A phenylalanine on a loop of the target, a transposase IS200-like domain-containing protein from Planctomycetes bacterium RBG_13_46_10, lies at the center of the site considered here. The starting design, a 73-residue helical minibinder, surrounds it with side chains from its first and third helices.

Target: MLGYMITFTTYGTWLQGDERGYVKNGTIYPENESLKQTNKQLQLQDEIRLSRAQQKVVRDAIIKEAHLLGQRILALSVNATHIHIVAENNSKPISNIVAYYKKAARLALKSIGHEGKIWTKGYDKRFCFDRALLERRIRYVQRQNPI

Starting binder: EESFADFFLDLMDQIRRHPGNARRIVEQNEGRIRRLFRRQFGGSDSPSTFESDWRDFWSQLMDLADDLARRRQ

Modelled complex:
């Protein structure tokens, strides 16, 4: 077992409150009469979508965090709705590594003015049991807007 | 074999030589695979997190073994 591919995604729904009064920077503020109107008109929206600028910020944050974690990233893709990371094994639990990546990306987006919940809970992981599987995952990720 | 990566490369070579036995080869090594997996990825004090990760790993390994057996070299 040579490594793994991690996938995590942007938040898939947000309450379409009175976005003119309650939604700011992807955060919902339930503080007045507009909340009551918002509840009547709530619609689930599509996933939170990262702009190209936000994607670059997230990509750079993940690369920096990988260095701090001592993890070798073999392929990285950041797109509007999800992150793919192919990495070598690391001595840290995979769930902890994913949490560090999500936090690093969230804080980097916050530093450019984007606050609030961005990532869904959980993640997908695919173990690369041999070199052929690892190389297949690397190629898949490289085709998804490589760094 | 002490390294998880080295053990697994050897295990995969055994499976590829005898793909019809893939599931048996993996199952016969379950205890050793689990110990090596825990050493590689287990550092949490959360037993439920470890068990979830192990179940996911084992399920994926069984799916691979079944796929290799179907392909037959």

This residue is the target's Phe129, flanked by Asp130 and by a strand carrying Lys125, Arg126 and Phe127. The binder's first helix also meets the target's Met1 and Leu2, while its second reaches the target loop around Asn89. All structures and outcomes here are computed, and none has been tested by experiment. Each round introduces mutations into the template, the best binder so far, and compares the variant with it.

Round 1 combines p.Asp53Asn + p.Phe57Gln in the third helix, where Asp53 forms a salt bridge with the target's Lys125 and Phe57 packs against its Phe127 and Phe129. Predicted affinity falls sharply. The variant has no reliable bound arrangement, so its contacts cannot be read. Losing either the charge pair or the aromatic packing could be responsible.

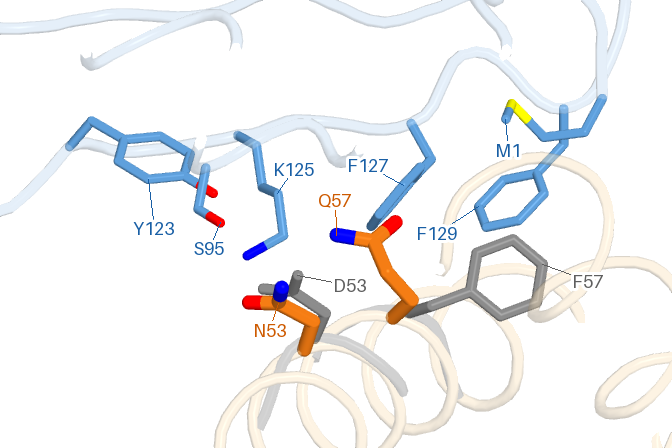
The p.Asp53Asn + p.Phe57Gln variant is laid onto the template's pose near target Lys125, Phe127 and Phe129, with old side chains gray, new ones orange and target residues blue. Throughout, dashed lines are the polar contacts of just the one model drawn; the description keeps to bonds found in a majority of the models.

Round 2 pairs p.Gln40Tyr + p.Asp53Asn, again replacing the partner of target Lys125. Gln40, in the second helix, rests on the target's Asn89 and hydrogen-bonds to the backbone of its Asn90. The pair is computed to be strongly unfavorable. Tyr40 only grazes the loop, Asn53 offers Lys125 a hydrogen bond in place of a salt bridge, and binder Met12 leaves target Phe129. Both variants with Asn53 fare badly, suggesting that the charge matters, although neither isolates it.

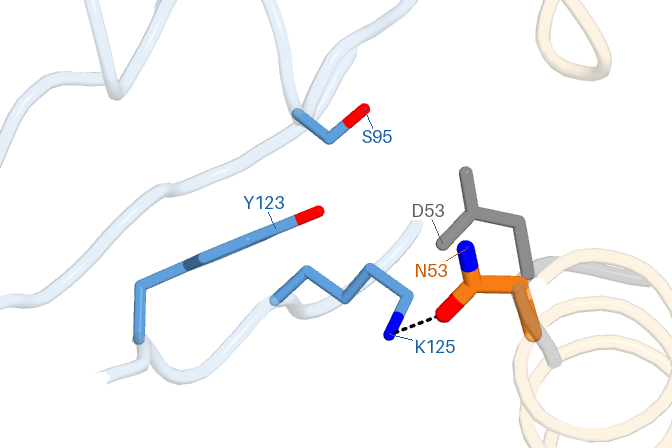
The p.Asp53Asn mutation is shown with target Ser95, Tyr123 and Lys125.

In round 3, p.Gln40Phe alone replaces the glutamine that meets target Asn89 and Asn90. This is expected to hurt. The ring merely brushes the loop, and binder Met12 again loses target Phe129. In this template, phenylalanine apparently gives up a hydrogen bond for little packing in return.

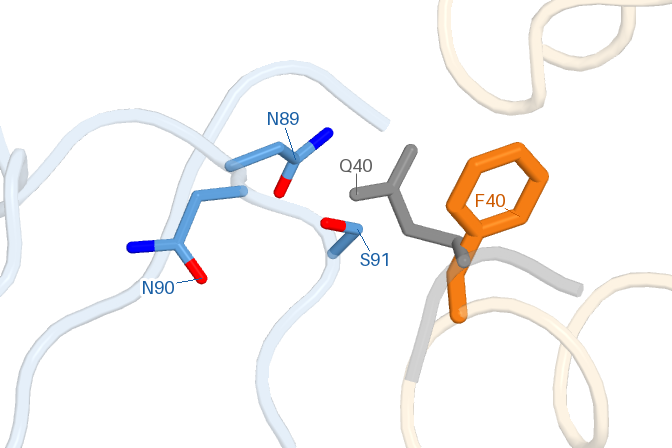
The p.Gln40Phe mutation is shown beside target Asn89, Asn90 and Ser91.

Round 4 tests p.Gln60Met in the third helix. Gln60 hydrogen-bonds to the backbone of target Lys125 and Phe127 and packs against Arg126, Phe127 and Phe129. There is a large fall in predicted affinity. Met60 still touches both phenylalanines, but the binder shifts, gaining backbone contacts through its second helix and losing the salt bridge from its Arg16 to target Asp130. Methionine cannot reproduce the amide's hydrogen bonds to the strand, which probably hold the binder in register.

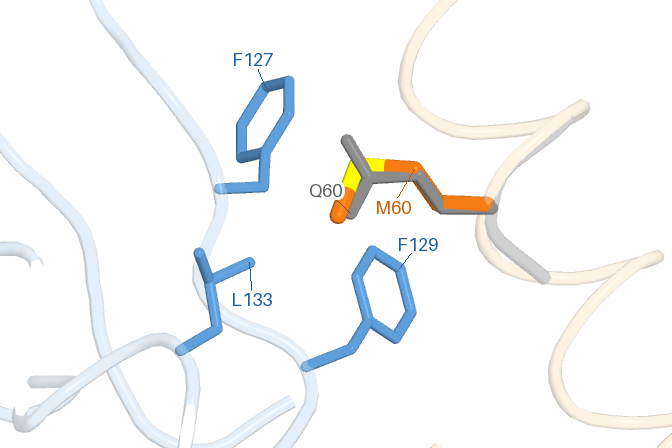
The p.Gln60Met mutation is shown with target Phe127, Phe129 and Leu133, the old binder laid onto the new pose.

Round 5, p.Phe57Tyr, adds a hydroxyl to the ring lying against target Phe127 and Phe129. The mutation is computed to be unfavorable. Tyr57 keeps both partners and reaches target Met1, but binder Met12 loses Phe129 and binder Leu64 loses target Leu133. The hydroxyl may be hard to accommodate without displacing neighboring side chains.

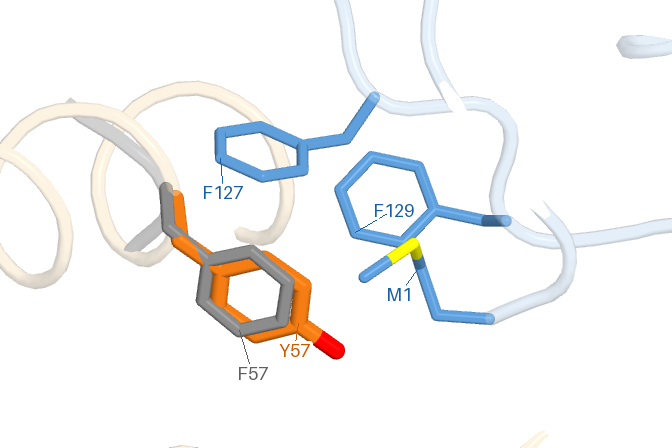
The p.Phe57Tyr mutation is shown among target Met1, Phe127 and Phe129.

Farther along the third helix, round 6 makes p.Leu64His, where leucine packs against the target's Phe129 and Leu133. Predicted affinity rises, and the variant becomes the template. His64 preserves both contacts and adds a hydrogen bond to target Asp130, although binder Asp56 no longer packs against target Lys125. A polar ring seems to suit this boundary between hydrophobic surface and an acidic side chain.

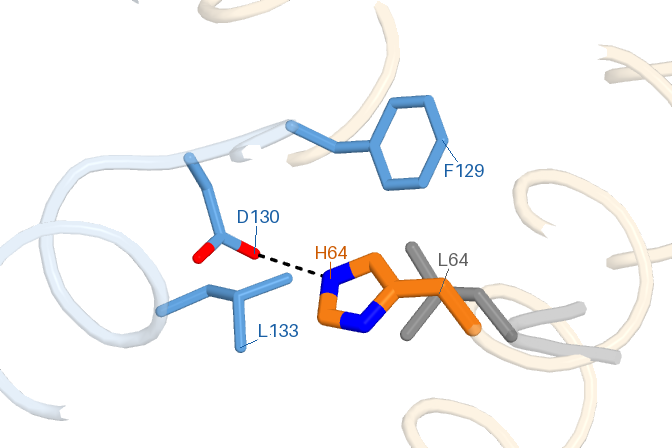
The p.Leu64His mutation is shown with target Phe129, Asp130 and Leu133.

Round 7 introduces p.Phe4His + p.Leu61Phe. In the first helix, Phe4 packs on target Met1 and shares a backbone hydrogen bond with it; in the third, Leu61 touches target Phe129. The combination is expected to hurt. His4 has little contact with Met1, and while Phe61 still meets Phe129, binder Phe8 and Met12 lose it. Weaker packing at position 4 and crowding at 61 are both plausible causes.

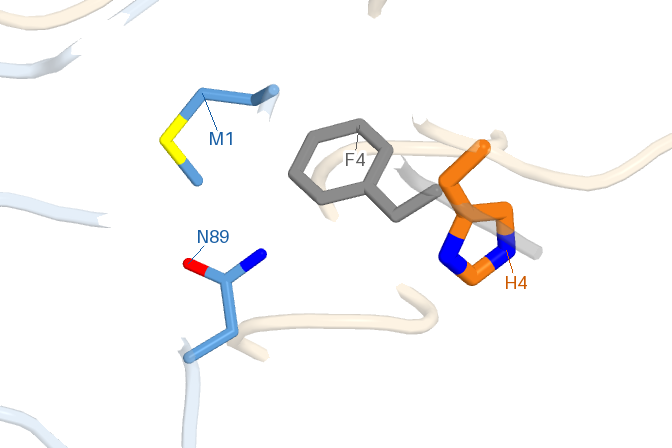
The p.Phe4His mutation is shown near target Met1 and Asn89.

Round 8 makes only p.Leu61Ile, exchanging the leucine against target Phe129 for its isomer. Predicted affinity falls. Ile61 retains the contact and binder Leu9 gains target Asp130, but binder Phe8 loses Phe129, as it does in the variant with Phe61. Leucine's shape may let its neighbors pack best, and isoleucine is also less suited to a helix.

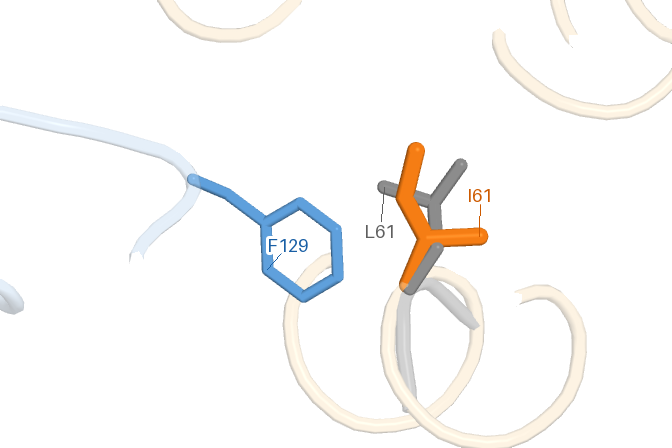
The p.Leu61Ile mutation is shown against target Phe129.

In round 9, p.Phe8Met replaces a first-helix ring that contacts the target's Met1 and Phe129. The change is computed to be favorable and is carried forward. Met8 touches Phe129 only lightly, while binder Leu9 and Asp53 gain packing on target Asp130 and Lys125, respectively. A flexible chain may let the helices settle, but the contacts alone do not explain the gain.

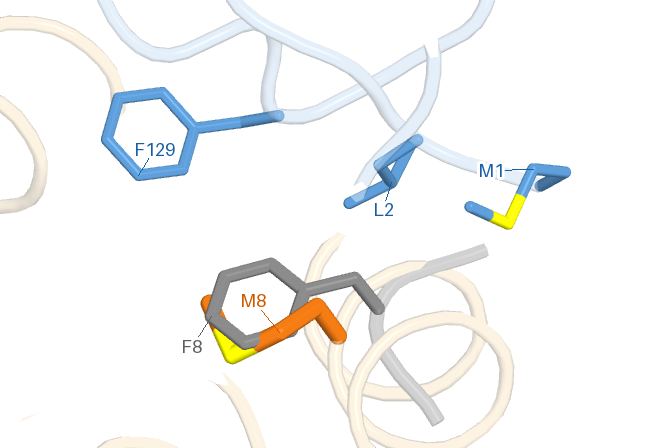
The p.Phe8Met mutation is shown with target Met1, Leu2 and Phe129.

Round 10 applies p.Arg16Lys to the first-helix arginine that forms a salt bridge with target Asp130. Predicted affinity is essentially unchanged, and the template stays. Lys16 makes no lasting contact with the target, so this bridge appears to contribute little.

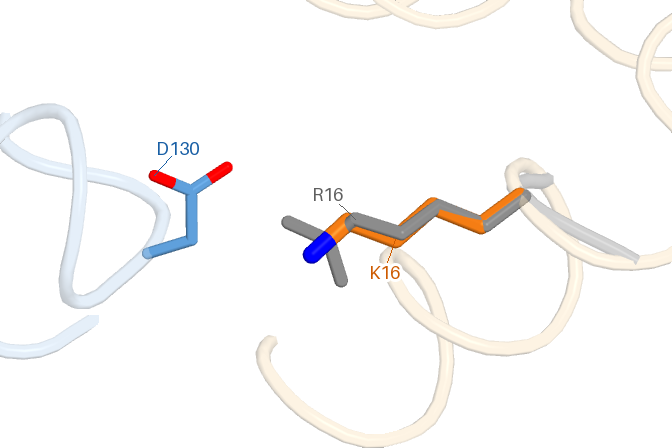
The p.Arg16Lys mutation is shown near target Asp130.

Round 11 joins p.Met12Ile + p.Gln40Phe. Met12, in the first helix, lies on target Phe129, and Gln40 still engages target Asn89 and Asn90. Together they are computed to be unfavorable. Ile12 contacts Phe129 and Asp130, and Phe40 packs on both asparagines, but the backbone hydrogen bond disappears and binder Phe41 loses Asn89. Round 3 makes Phe40 the likelier cause, without settling the matter.

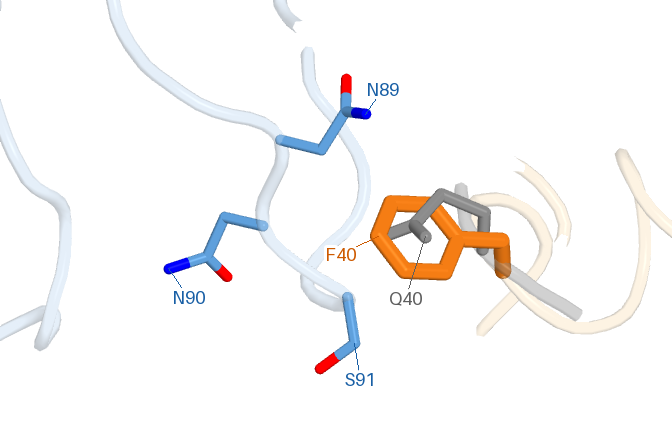
The p.Gln40Phe mutation is shown with target Asn89, Asn90 and Ser91.

In round 12, p.Leu9Phe enlarges a first-helix residue that packs on the target's Leu2 and Asp130. The larger side chain is expected to hurt. Phe9 loses both partners and only skims target Met1, suggesting that a rigid ring cannot occupy the space leucine fills.

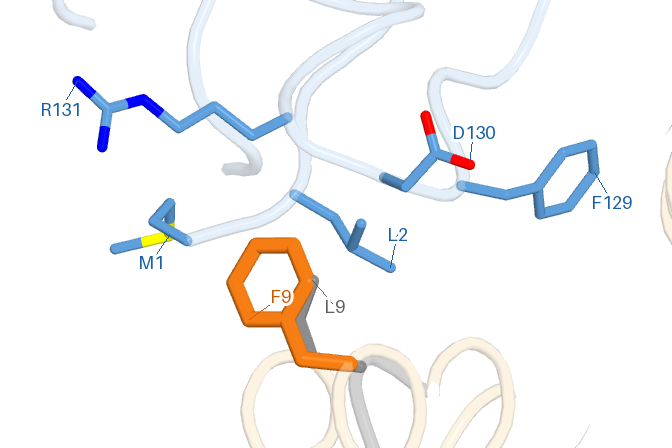
The p.Leu9Phe mutation is shown with target Met1, Leu2, Phe129, Asp130 and Arg131.

Round 13 tries p.Met12Phe at the methionine resting on target Phe129. Here predicted affinity falls. Phe12 keeps that contact, but binder His64 loses target Leu133, perhaps because the added bulk disturbs how the first and third helices share the site.

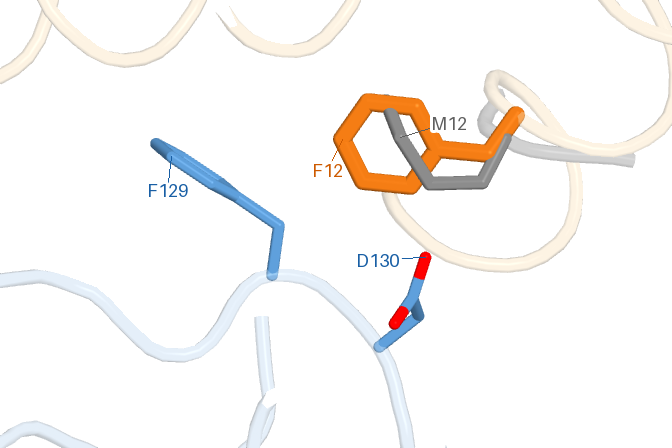
The p.Met12Phe mutation is shown beside target Phe129 and Asp130.

Round 14 makes p.Ala5Tyr in the first helix, where alanine scarcely reaches target Met1. The mutation is computed to be roughly neutral and is not kept. Tyr5 packs on target Met1 and Asn89 and hydrogen-bonds to the backbones of Met1 and Asn90, and binder Asp67 gains a salt bridge with target Arg136. However, binder Phe37, Gln40 and Phe41 lose contacts with target Phe127, Asn90 and Tyr4, respectively. Gains and losses seem to cancel.

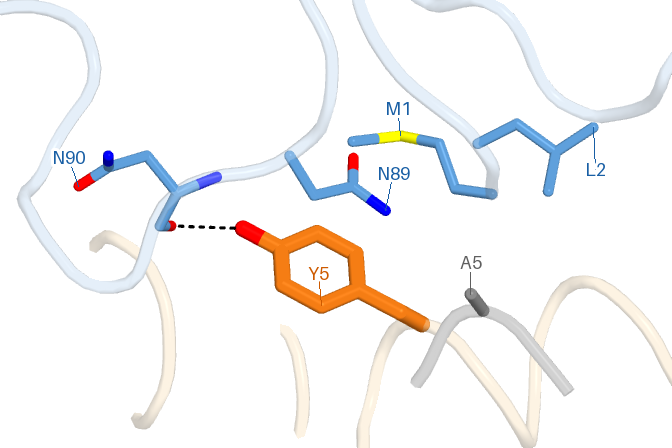
The p.Ala5Tyr mutation is shown with target Met1, Leu2, Asn89 and Asn90.

Round 15 combines p.Ala5Pro + p.Gln40Phe, replacing the alanine near target Met1 and the glutamine on target Asn89 and Asn90. The pair is expected to help, and both mutations enter the template. Pro5 packs on Asn89 and shares a backbone hydrogen bond with Met1, while Phe40 spreads across target Asn89, Asn90 and Ser91. Binder Phe37 and Phe41 give up some packing. Proline, often tolerated near the start of a helix, may position the binder so that Phe40 fits. Given the earlier results with Phe40, context probably matters, but without Pro5 tested alone the credit cannot be divided.

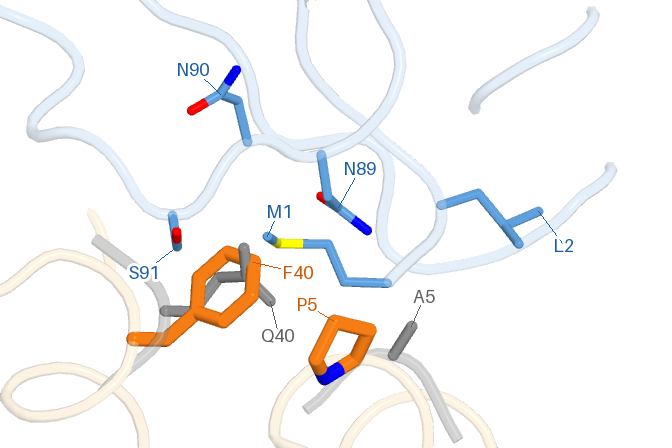
The p.Ala5Pro + p.Gln40Phe mutations are shown with target Met1, Leu2, Asn89, Asn90 and Ser91.

Round 16 tests p.Met12Ile by itself, with methionine now touching target Phe129 and Asp130. Predicted affinity holds steady, and Met12 stays. Isoleucine keeps both contacts, so this position seems to accept either aliphatic side chain more readily than a ring.

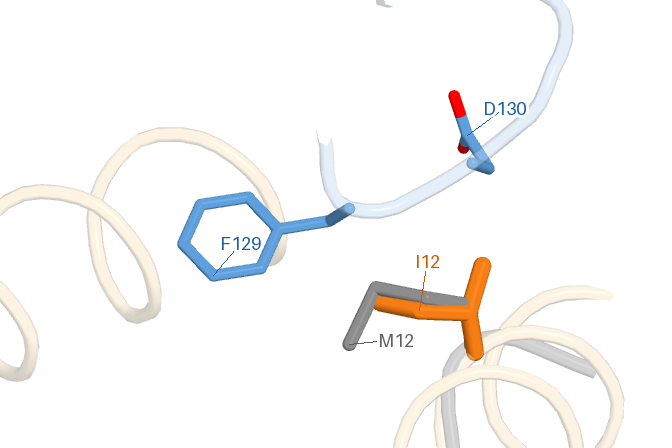
The p.Met12Ile mutation is shown with target Phe129 and Asp130.

In round 17, p.Ser44Gly alters a binder loop residue that has no persistent target contact. It is expected neither to help nor to hurt, and the template is retained. Gly44 also stays clear of the target, which probably explains the result, although binder Pro5 loses target Asn89.

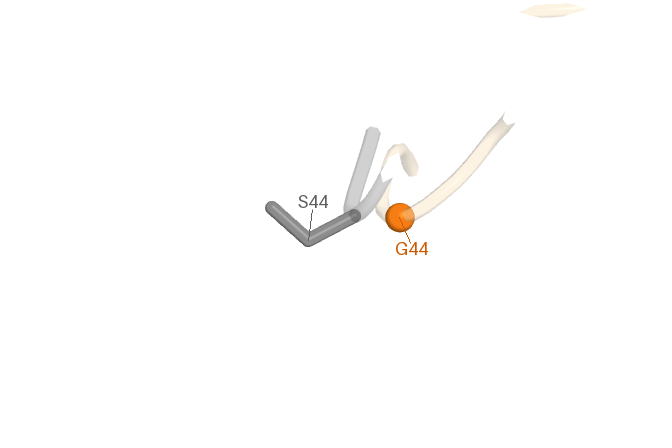
The p.Ser44Gly mutation is shown with no target residue close enough to be drawn.

Round 18, p.Asp67Glu, lengthens a third-helix acid that makes no stable contact with the target. Predicted affinity stays about level, so the mutation is not adopted. Glu67 reaches target Arg136 to form a salt bridge, but a charge pair at the rim may barely repay the cost of displacing water.

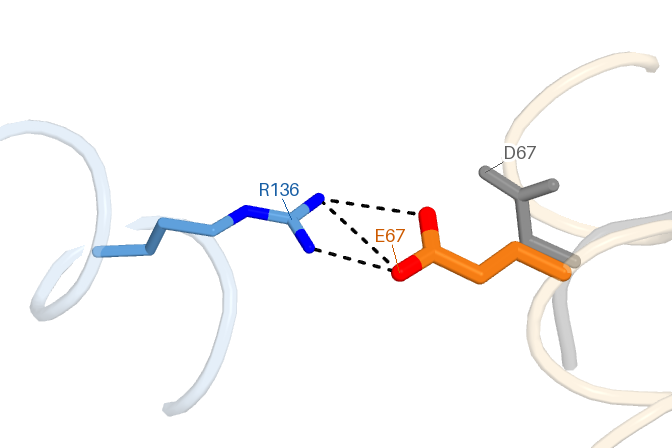
The p.Asp67Glu mutation is shown with target Arg136.

The best design is the variant from round 15, carrying p.Ala5Pro + p.Phe8Met + p.Gln40Phe + p.Leu64His. Its predicted affinity is far above that of the starting binder, and its interface is modelled with confidence, with Met8 now packing on target Met1 and Phe129.

Final binder: EESFPDFMLDLMDQIRRHPGNARRIVEQNEGRIRRLFRRFFGGSDSPSTFESDWRDFWSQLMDHADDLARRRQ

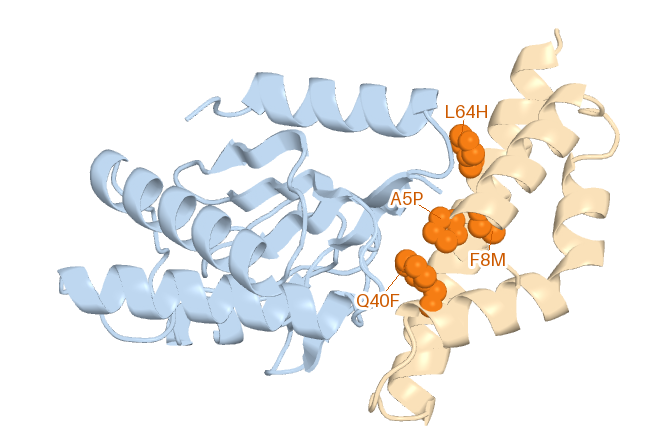
The whole final complex is shown with the target pale blue, the binder pale orange and side chains that differ from the start as orange spheres.

For this target, the predictions favor closely fitted hydrophobic packing around its Phe127 and Phe129. On the binder, that means phenylalanine at 57, leucine at 61, flexible methionine at 8 and methionine or isoleucine at 12, with leucine at 9 against target Leu2. Polar groups are favored where they have specific partners: Gln60 for the backbone of the target strand, His64 for target Asp130 beside Leu133, and probably an acid at 53 for target Lys125. Toward the target's Met1 and Asn89 loop, the preferred design retains Phe4 and Phe41 and uses Pro5 together with Phe40.

The predictions argue against removing the amide at binder position 60, adding a hydroxyl at 57, using isoleucine at 61, placing phenylalanine at 9 or 12, or introducing an aromatic ring at 40 without the accompanying proline. The salt bridges from positions 16 and 67 appear optional, and extra contacts are not expected to help when they displace existing ones.